# Side-chain swaps in a minibinder for Peptidase M15A

## The starting design

The starting design was an 82-residue helical minibinder directed at the C-terminal portion of Peptidase M15A. All structures and binding outcomes described here were computed, not measured.

Target sequence: MTPHFSLAELTTTDHREFDNTPPPEVLPNLMRMALLMEQVRSLLGQPIFVTSGYRSKQVNDAVGSKDTSQHRLGCAVDFKCARLTPDQIVKRIKASDFAFDQLIREFDSWTHISVPSSQGVAPRRQTLIIDRAGARPFV

Starting binder sequence: RVVLPPTMSHREKGRLLLRALEAGDRELVSPANINAFAREQVERNGVSPDVSDDDLDNSADSFAENAPPALLRRFIREALAQ

The two are predicted to dock like this:
């Protein structure tokens, strides 16, 4: 899709027994995600390890997620970096002008980043923390 | 398929899941049970009005997929310790 983000990487899943091939209508969303992730990679200056991307209905059901998940639409990526904590990642991306919809420090272990589900919708640039201690804005 | 009942207390669910993880009981330690426990734990400690139900579902629903076993055990142990 882009130099550092392949379709295989953006459709990665631990549920490899299920078909996770995105339908054609999801591909524009995955391209928007790949372009955003290239900006993120350039900003962070190191490789990004995608832990979850697009989820087909079968994969989404297997992870116990609702059909309304941004991952179902190819509009979200969960990722890590080897040399940065999720807190450091969120702080750096929040300080950028990148056009993300949501940026979430999740369970102090990975970062969730998304784009709006409809092209042409203004991204919110909303930053959150969701972990064992609750769910609140990242300030 | 084993679904933990909603009438089981949060602490009972945590203890049962932790023991099942140690025993390797994959029917009890399912993504659905793990994600539901994580969501309960987040909700018990407070949810800002800025966070929607969909945000909680998306985050908690990724927990079983993204969390390595050591993080999962630590999450449950720390939840039980509060």
């Amino acid at each position: 899709m882009t130099p550092h983000f392949s379709l295989a990487e953006l459709t990665t899943t631990d549920h490899r027994e299920f078909d996770n091939t995105p339908p054609p209508e999801v591909l524009p969303n995955l391209m928007r995600m790949a372009l955003l992730m290239e900006q993120v990679r350039s900003l962070l200056g190191q490789p990004i390890f995608v832990t979850s991307g697009y989820r087909s209905k079968q994969v989404n059901d297997a992870v116990g997620s609702k059909d309304t998940s941004q991952h179902r639409l190819g509009c979200a990526v969960d990722f890590k970096c080897a040399r940065l904590t999720p807190d450091q990642i969120v702080k750096r991306i929040k300080a950028s002008d990148f056009a993300f919809d949501q940026l979430i420090r999740e369970f102090d272990s990975w970062t969730h980043i998304s784009v709006p589900s409809s092209q042409g919708v203004a991204p919110r640039r909303q930053t959150l923390i969701i972990d064992r201690a609750g769910a609140r804005p990242f300030v | 398929r084993v679904v933990l009942p909603p009438t089981m207390s949060h602490r009972e669910k945590g203890r049962l899941l932790l023991r099942a993880l140690e025993a390797g009981d994959r029917e009890l330690v399912s993504p659905a049970n793990i994600n539901a426990f994580a969501r309960e734990q987040v909700e018990r400690n407070g949810v800002s009005p800025d966070v929607s139900d969909d945000d909680l579902d998306n985050s908690a629903d990724s927990f079983a997929e993204n969390a390595p076993p050591a993080l999962l055990r630590r999450f449950i142990r720390e939840a039980l310790a509060q």

Binder helix 2 ran from the target's Val63 past Phe107 to Arg132. The following loop lay along the target strand carrying Ala135, paired with it through backbone hydrogen bonds. Helix 3 faced a largely polar target surface including Arg55, Lys66, Ser69 and Glu106, while helix 4 met the target's Phe107 and Arg132. Each variant was made from the current lead, initially this design, and compared with it.

## The loop after helix 2 and nearby helices

The first variant put tyrosine in place of both Val51, in the loop, and Glu78, in helix 4. It was a much poorer predicted binder. Tyr51 kept valine's contacts with the target's Leu128 and Ala135 and reached Arg136, while Tyr78 still lay against the target's Arg132 but could not form glutamate's salt bridge. Loop crowding, the lost charge or both may have been responsible.

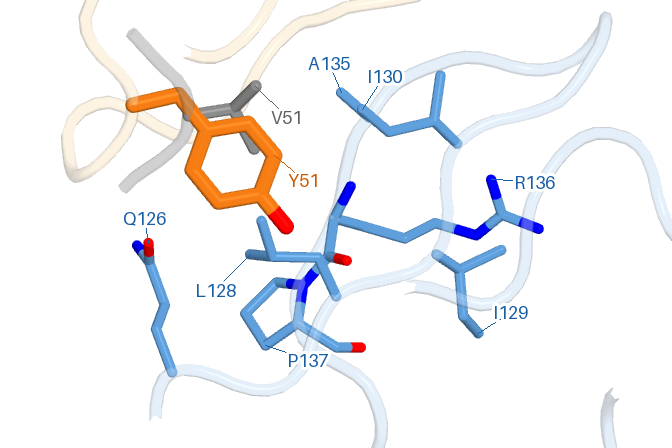
Tyrosine in place of Val51 near the target's Leu128, Ala135 and Arg136, with the old side chain gray, the new one orange and target residues blue. The close-ups each come from a single predicted structure, whose polar contacts are dashed; the text follows the consensus of the predictions, so the two can differ.

Valine in place of loop residue Gly46, with asparagine in place of Ser59 in helix 3, was disfavored by the calculation. Position 46 lost its backbone hydrogen bond to the target's Ala135, perhaps because branched valine cannot adopt all of glycine's conformations. Asn59 only grazed the target's Ile130 and lost serine's hydrogen bond to Glu106.

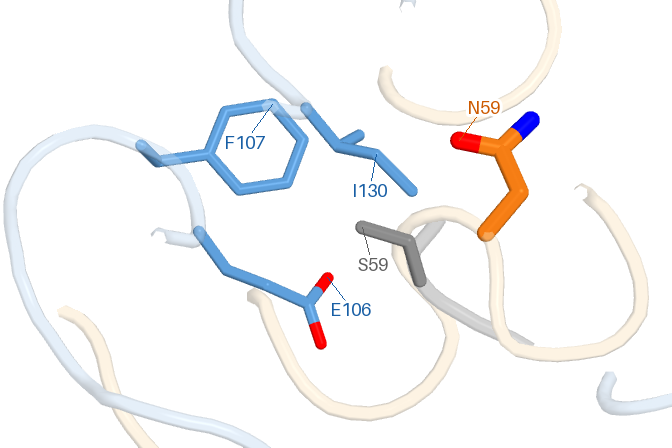
Asparagine in place of Ser59, with the target's Glu106, Phe107 and Ile130.

Alanine in place of Ser48, in the same loop, was predicted to strengthen binding, and this variant became the current lead. Like serine, alanine bonded through its backbone to the target's Ala135 and rested against Arg136, so the hydroxyl appeared dispensable. The benefit may have come from subtle reseating, since binder Ser59 and Ser62 gained contact with the target's Phe107 and Trp110, respectively.

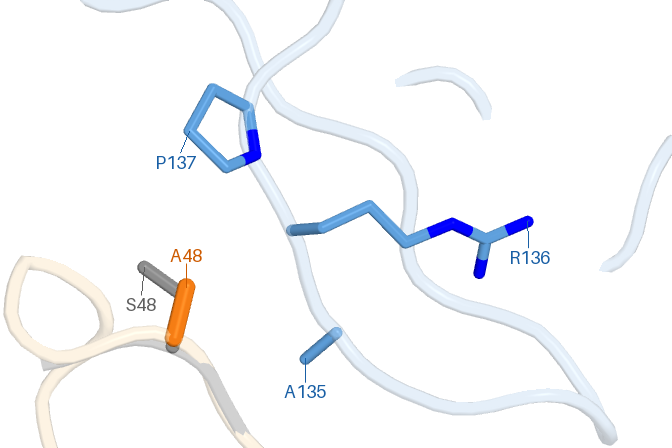
Alanine in place of Ser48, with the target's Ala135, Arg136 and Pro137.

With isoleucine in place of Val51, predicted binding weakened sharply. The longer side chain still met the target's Leu128 and Ala135 and also reached Arg136, but binder Ala48 lost contact with that arginine and binder Asp50 lost its backbone hydrogen bond to the target's Gln126. The site seemed closely fitted to valine, so that even one added carbon disturbed the loop.

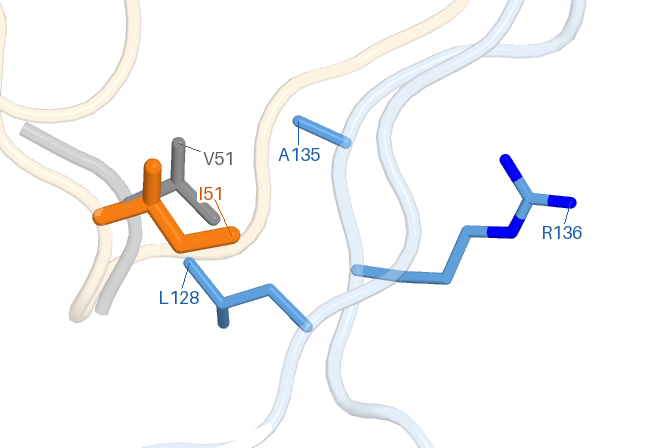
Isoleucine in place of Val51, with the target's Leu128, Ala135 and Arg136.

## Helices 2, 3 and 4

Leucine in place of Glu65, in helix 3, gave a poorer predicted binder. Glutamate had formed a salt bridge with the target's Arg55 and hydrogen bonds with Thr13 and Ser52. Leucine merely leaned on the target's Arg55 and Val63, probably a poor exchange in such a polar patch.

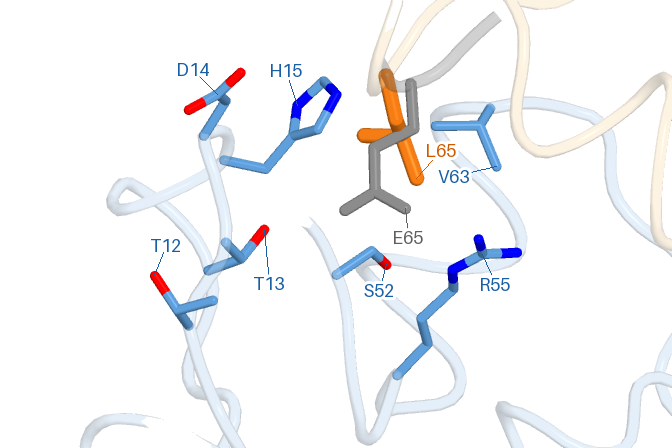
Leucine in place of Glu65, with target residues including Thr13, Ser52, Arg55 and Val63.

The calculation strongly disfavored tyrosine in place of Phe75, in helix 4. Either ring contacted the target's Phe107 and Arg132, but the added hydroxyl found no hydrogen-bond partner on the target. Binder Ser59 and Leu71 also lost contact with the target's Phe107 and Trp110, respectively, suggesting that the hydroxyl disrupted a snug, nonpolar cluster.

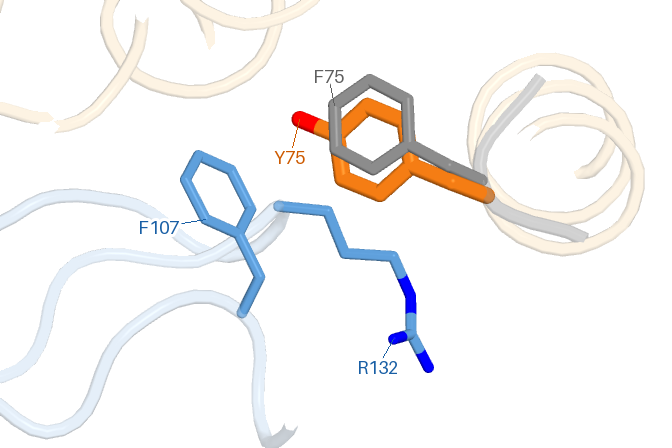
Tyrosine in place of Phe75, with the target's Phe107 and Arg132.

Two swaps in helix 2, arginine in place of Asn35 and isoleucine in place of Val42, together made a better predicted binder, which became the current lead. Arg35 gave up asparagine's hydrogen bond to the backbone of the target's Val63 and lay along Gly64 and Ser65. Ile42 kept valine's target partners, Phe107, Ile130 and Gly134, and may have filled that hydrophobic space more fully. Neither swap was tested alone, so the gain belonged to the pair.

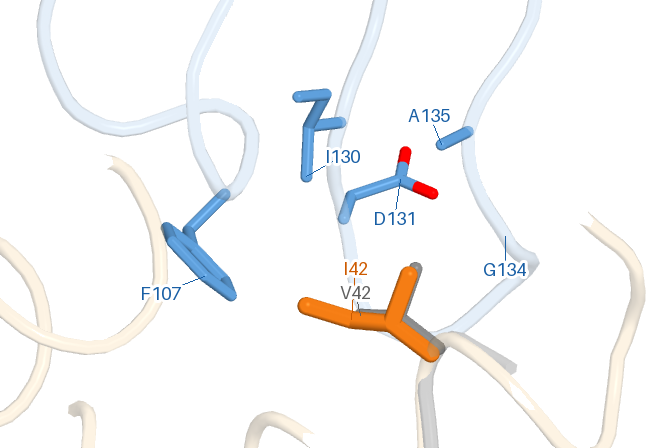
Isoleucine in place of Val42, with target residues including Phe107, Ile130 and Gly134.

Leucine in place of Asn58, in helix 3, was predicted to weaken binding. It stayed against the target's Ser69 but could not reproduce the amide's hydrogen bond, and binder Asp54 lost its bond to the target's Thr68. This hydroxyl-bearing target loop appeared to prefer polar partners.

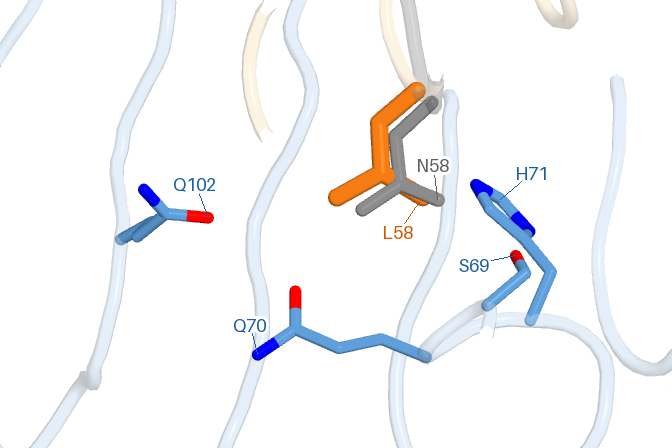
Leucine in place of Asn58, with the target's Ser69, Gln70, His71 and Gln102.

## The strand edge and charged surfaces

Threonine in place of loop residue Ala48, combined with lysine in place of the C-terminal Gln82, was disfavored by the calculation. Thr48 retained alanine's contacts and added the target's Pro137. Lys82 lost glutamine's hydrogen bond to the target's Arg132 and made no lasting contact, possibly because like charges repel. The loss could not be assigned to either swap alone.

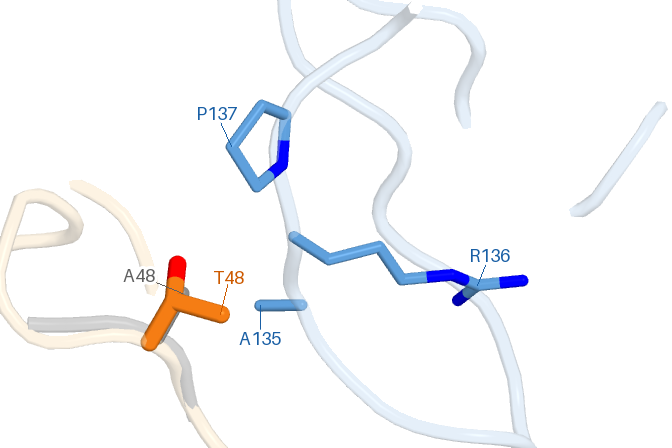
Threonine in place of Ala48, with the target's Ala135, Arg136 and Pro137.

Glycine in place of Asp50 in the loop and alanine in place of Ser59 in helix 3 left predicted binding essentially unchanged, and the current lead was retained. Position 50 bonded to the target's Gln126 through its backbone, which glycine could still do. Ala59 lost the hydrogen bond to the target's Glu106 but stayed against Phe107 and Ile130, hinting that small size mattered more there than the hydroxyl.

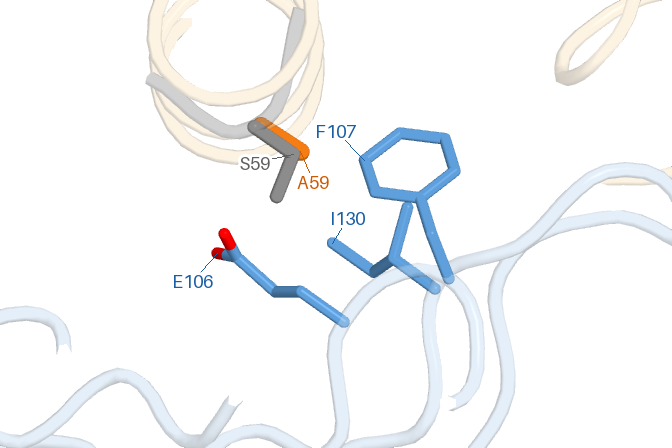
Alanine in place of Ser59, with the target's Glu106, Phe107 and Ile130.

A variant with glutamate in place of both Gln41, in helix 2, and loop residue Val51 was a far poorer predicted binder. Glu41 traded a hydrogen bond to the backbone of the target's Arg132 for a salt bridge with its side chain. Glu51 set a charge against the target's nonpolar Leu128 and Ala135, a plausible cost, and the neighboring Asp50 lost its bond to the target's Gln126.

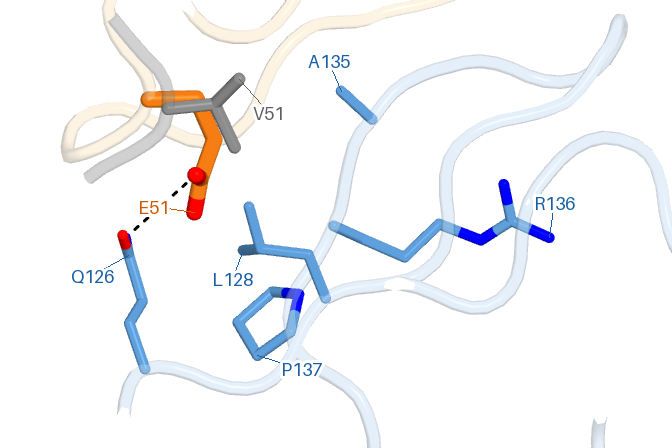
Glutamate in place of Val51, with target residues including Gln126, Leu128 and Ala135.

Asparagine in place of Asp57, in helix 3, made little difference to the prediction and was not carried forward. Both Asp57 and binder Asp53 had formed salt bridges with the target's Lys66, and these disappeared. Such ion pairs may contribute little when water can readily compete for the charges.

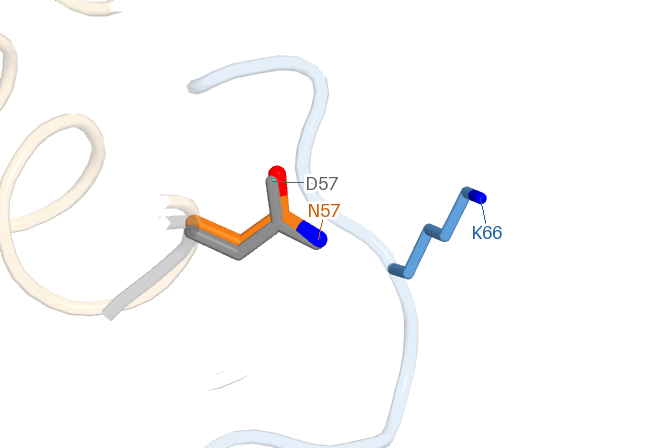
Asparagine in place of Asp57, with the target's Lys66.

## Around the target's Trp110, Arg55 and Val63

Leucine in place of Ala67, in the loop after helix 3, together with lysine in place of Gln82, was predicted to weaken binding greatly. Leu67 pressed against the target's Trp110, which alanine had only brushed, but binder Leu71 lost its contact with that ring, suggesting displacement. Lys82 again lacked the hydrogen bond to the target's Arg132 and may have shared the blame.

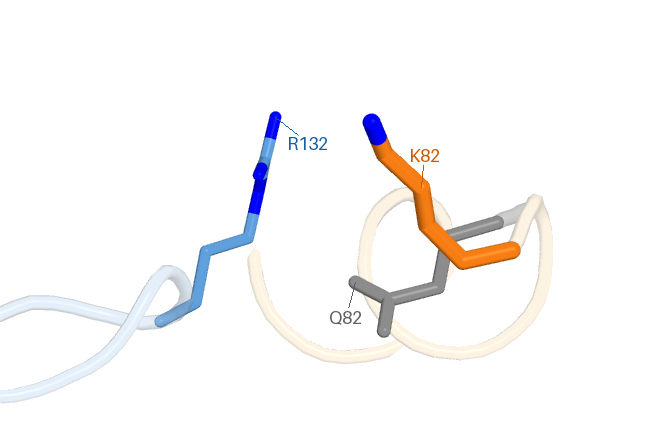
Lysine in place of Gln82, with the target's Arg132.

The calculation disfavored proline in place of Val51 paired with glutamate in place of Asp61, in helix 3. Pro51 kept valine's contacts and added the target's Arg136. Glu61 kept aspartate's contacts with the target's Val63 and Ser65, gaining a salt bridge to Arg55 and a hydrogen bond to Ser69. These contacts did not explain the loss, though proline may have strained the loop.

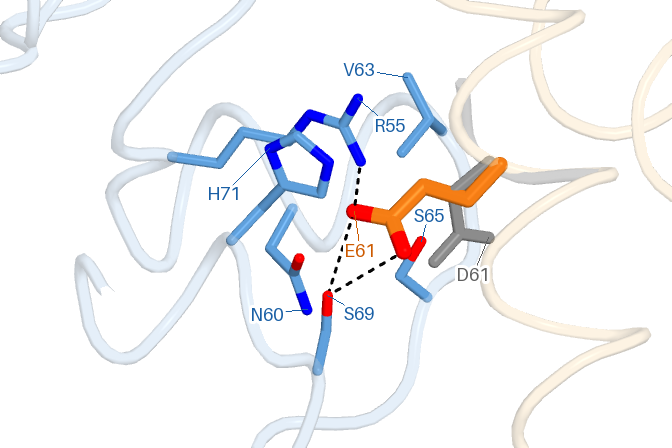
Glutamate in place of Asp61, with target residues including Arg55, Val63, Ser65 and Ser69.

Valine in place of Pro31, in helix 2, and tryptophan in place of loop residue Val47 produced a poorer predicted binder. Val31 remained on the target's Val63 and added His15, while Trp47, for all its bulk, met only the target's Ala135, as valine had. Binder Ala48 shifted from the target's Arg136 to Pro137, but the cause of the decline was unclear.

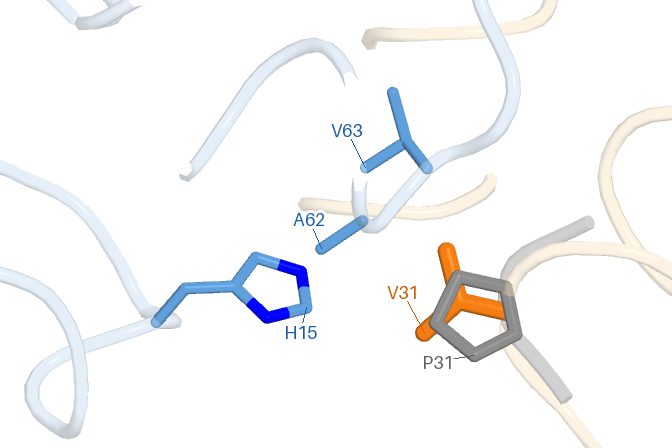
Valine in place of Pro31, with the target's His15, Ala62 and Val63.

Tryptophan in place of Phe63, in helix 3, was heavily disfavored by the calculation. The larger ring kept contact with the target's Phe107 and added Trp110, but binder Ser59 and Leu71 lost their respective contacts with those residues. The cluster probably had no room for the extra bulk.

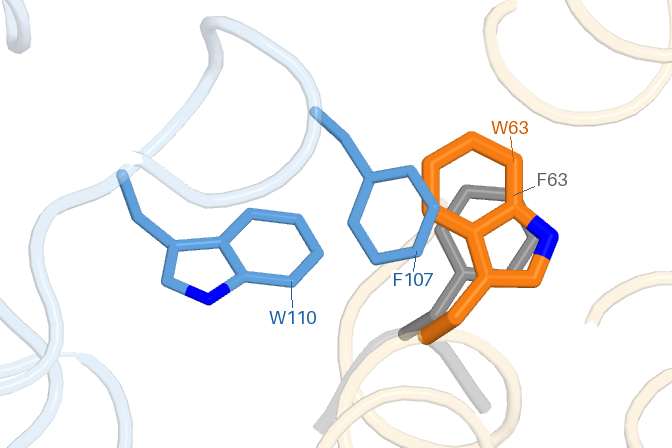
Tryptophan in place of Phe63, with the target's Phe107 and Trp110.

## The best design

The best design carried arginine in place of Asn35, isoleucine in place of Val42 and alanine in place of Ser48. It was a much better predicted binder than the starting design, with a confidently modelled interface.

Final binder sequence: RVVLPPTMSHREKGRLLLRALEAGDRELVSPANIRAFAREQIERNGVAPDVSDDDLDNSADSFAENAPPALLRRFIREALAQ

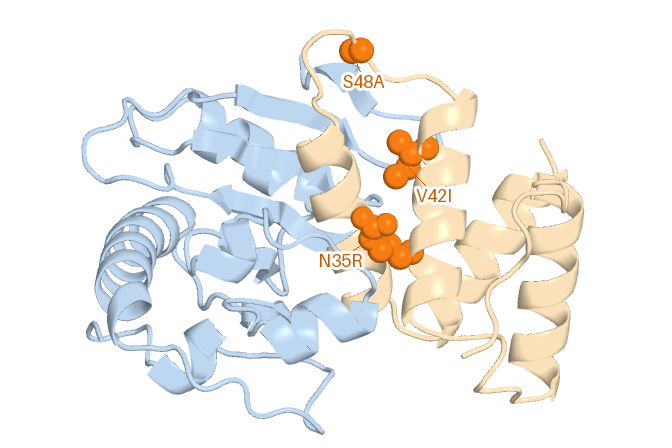
The whole final complex, with the target pale blue, the binder pale orange and side chains that differ from the start as orange spheres.

## What the target wants from a binder

The predictions favored closely fitted nonpolar side chains around the target's Phe107, Trp110 and Ile130: phenylalanine at binder positions 63 and 75, leucine at 71, a small residue at 59, and isoleucine at 42, tested only alongside Arg35. Along the target's Ala135 strand, they favored a backbone-paired loop with Gly46, Ala48 and Val51. Every variant that replaced Val51 fared worse, although only isoleucine was tested alone.

Among polar contacts, the calculation favored binder Glu65 facing the target's Arg55 and binder Asn58 facing the target's Ser69, whereas Asp57's charge appeared dispensable. Evidence for keeping binder Gln41, Glu78 and Gln82 around the target's Arg132 came only from paired swaps.

Overall, the predictions argued against enlarging the binder's interface phenylalanines, crowding its loop, or putting leucine where Asn58 and Glu65 made hydrogen bonds. Added contacts were no guarantee of better predicted binding, particularly when neighboring residues lost theirs.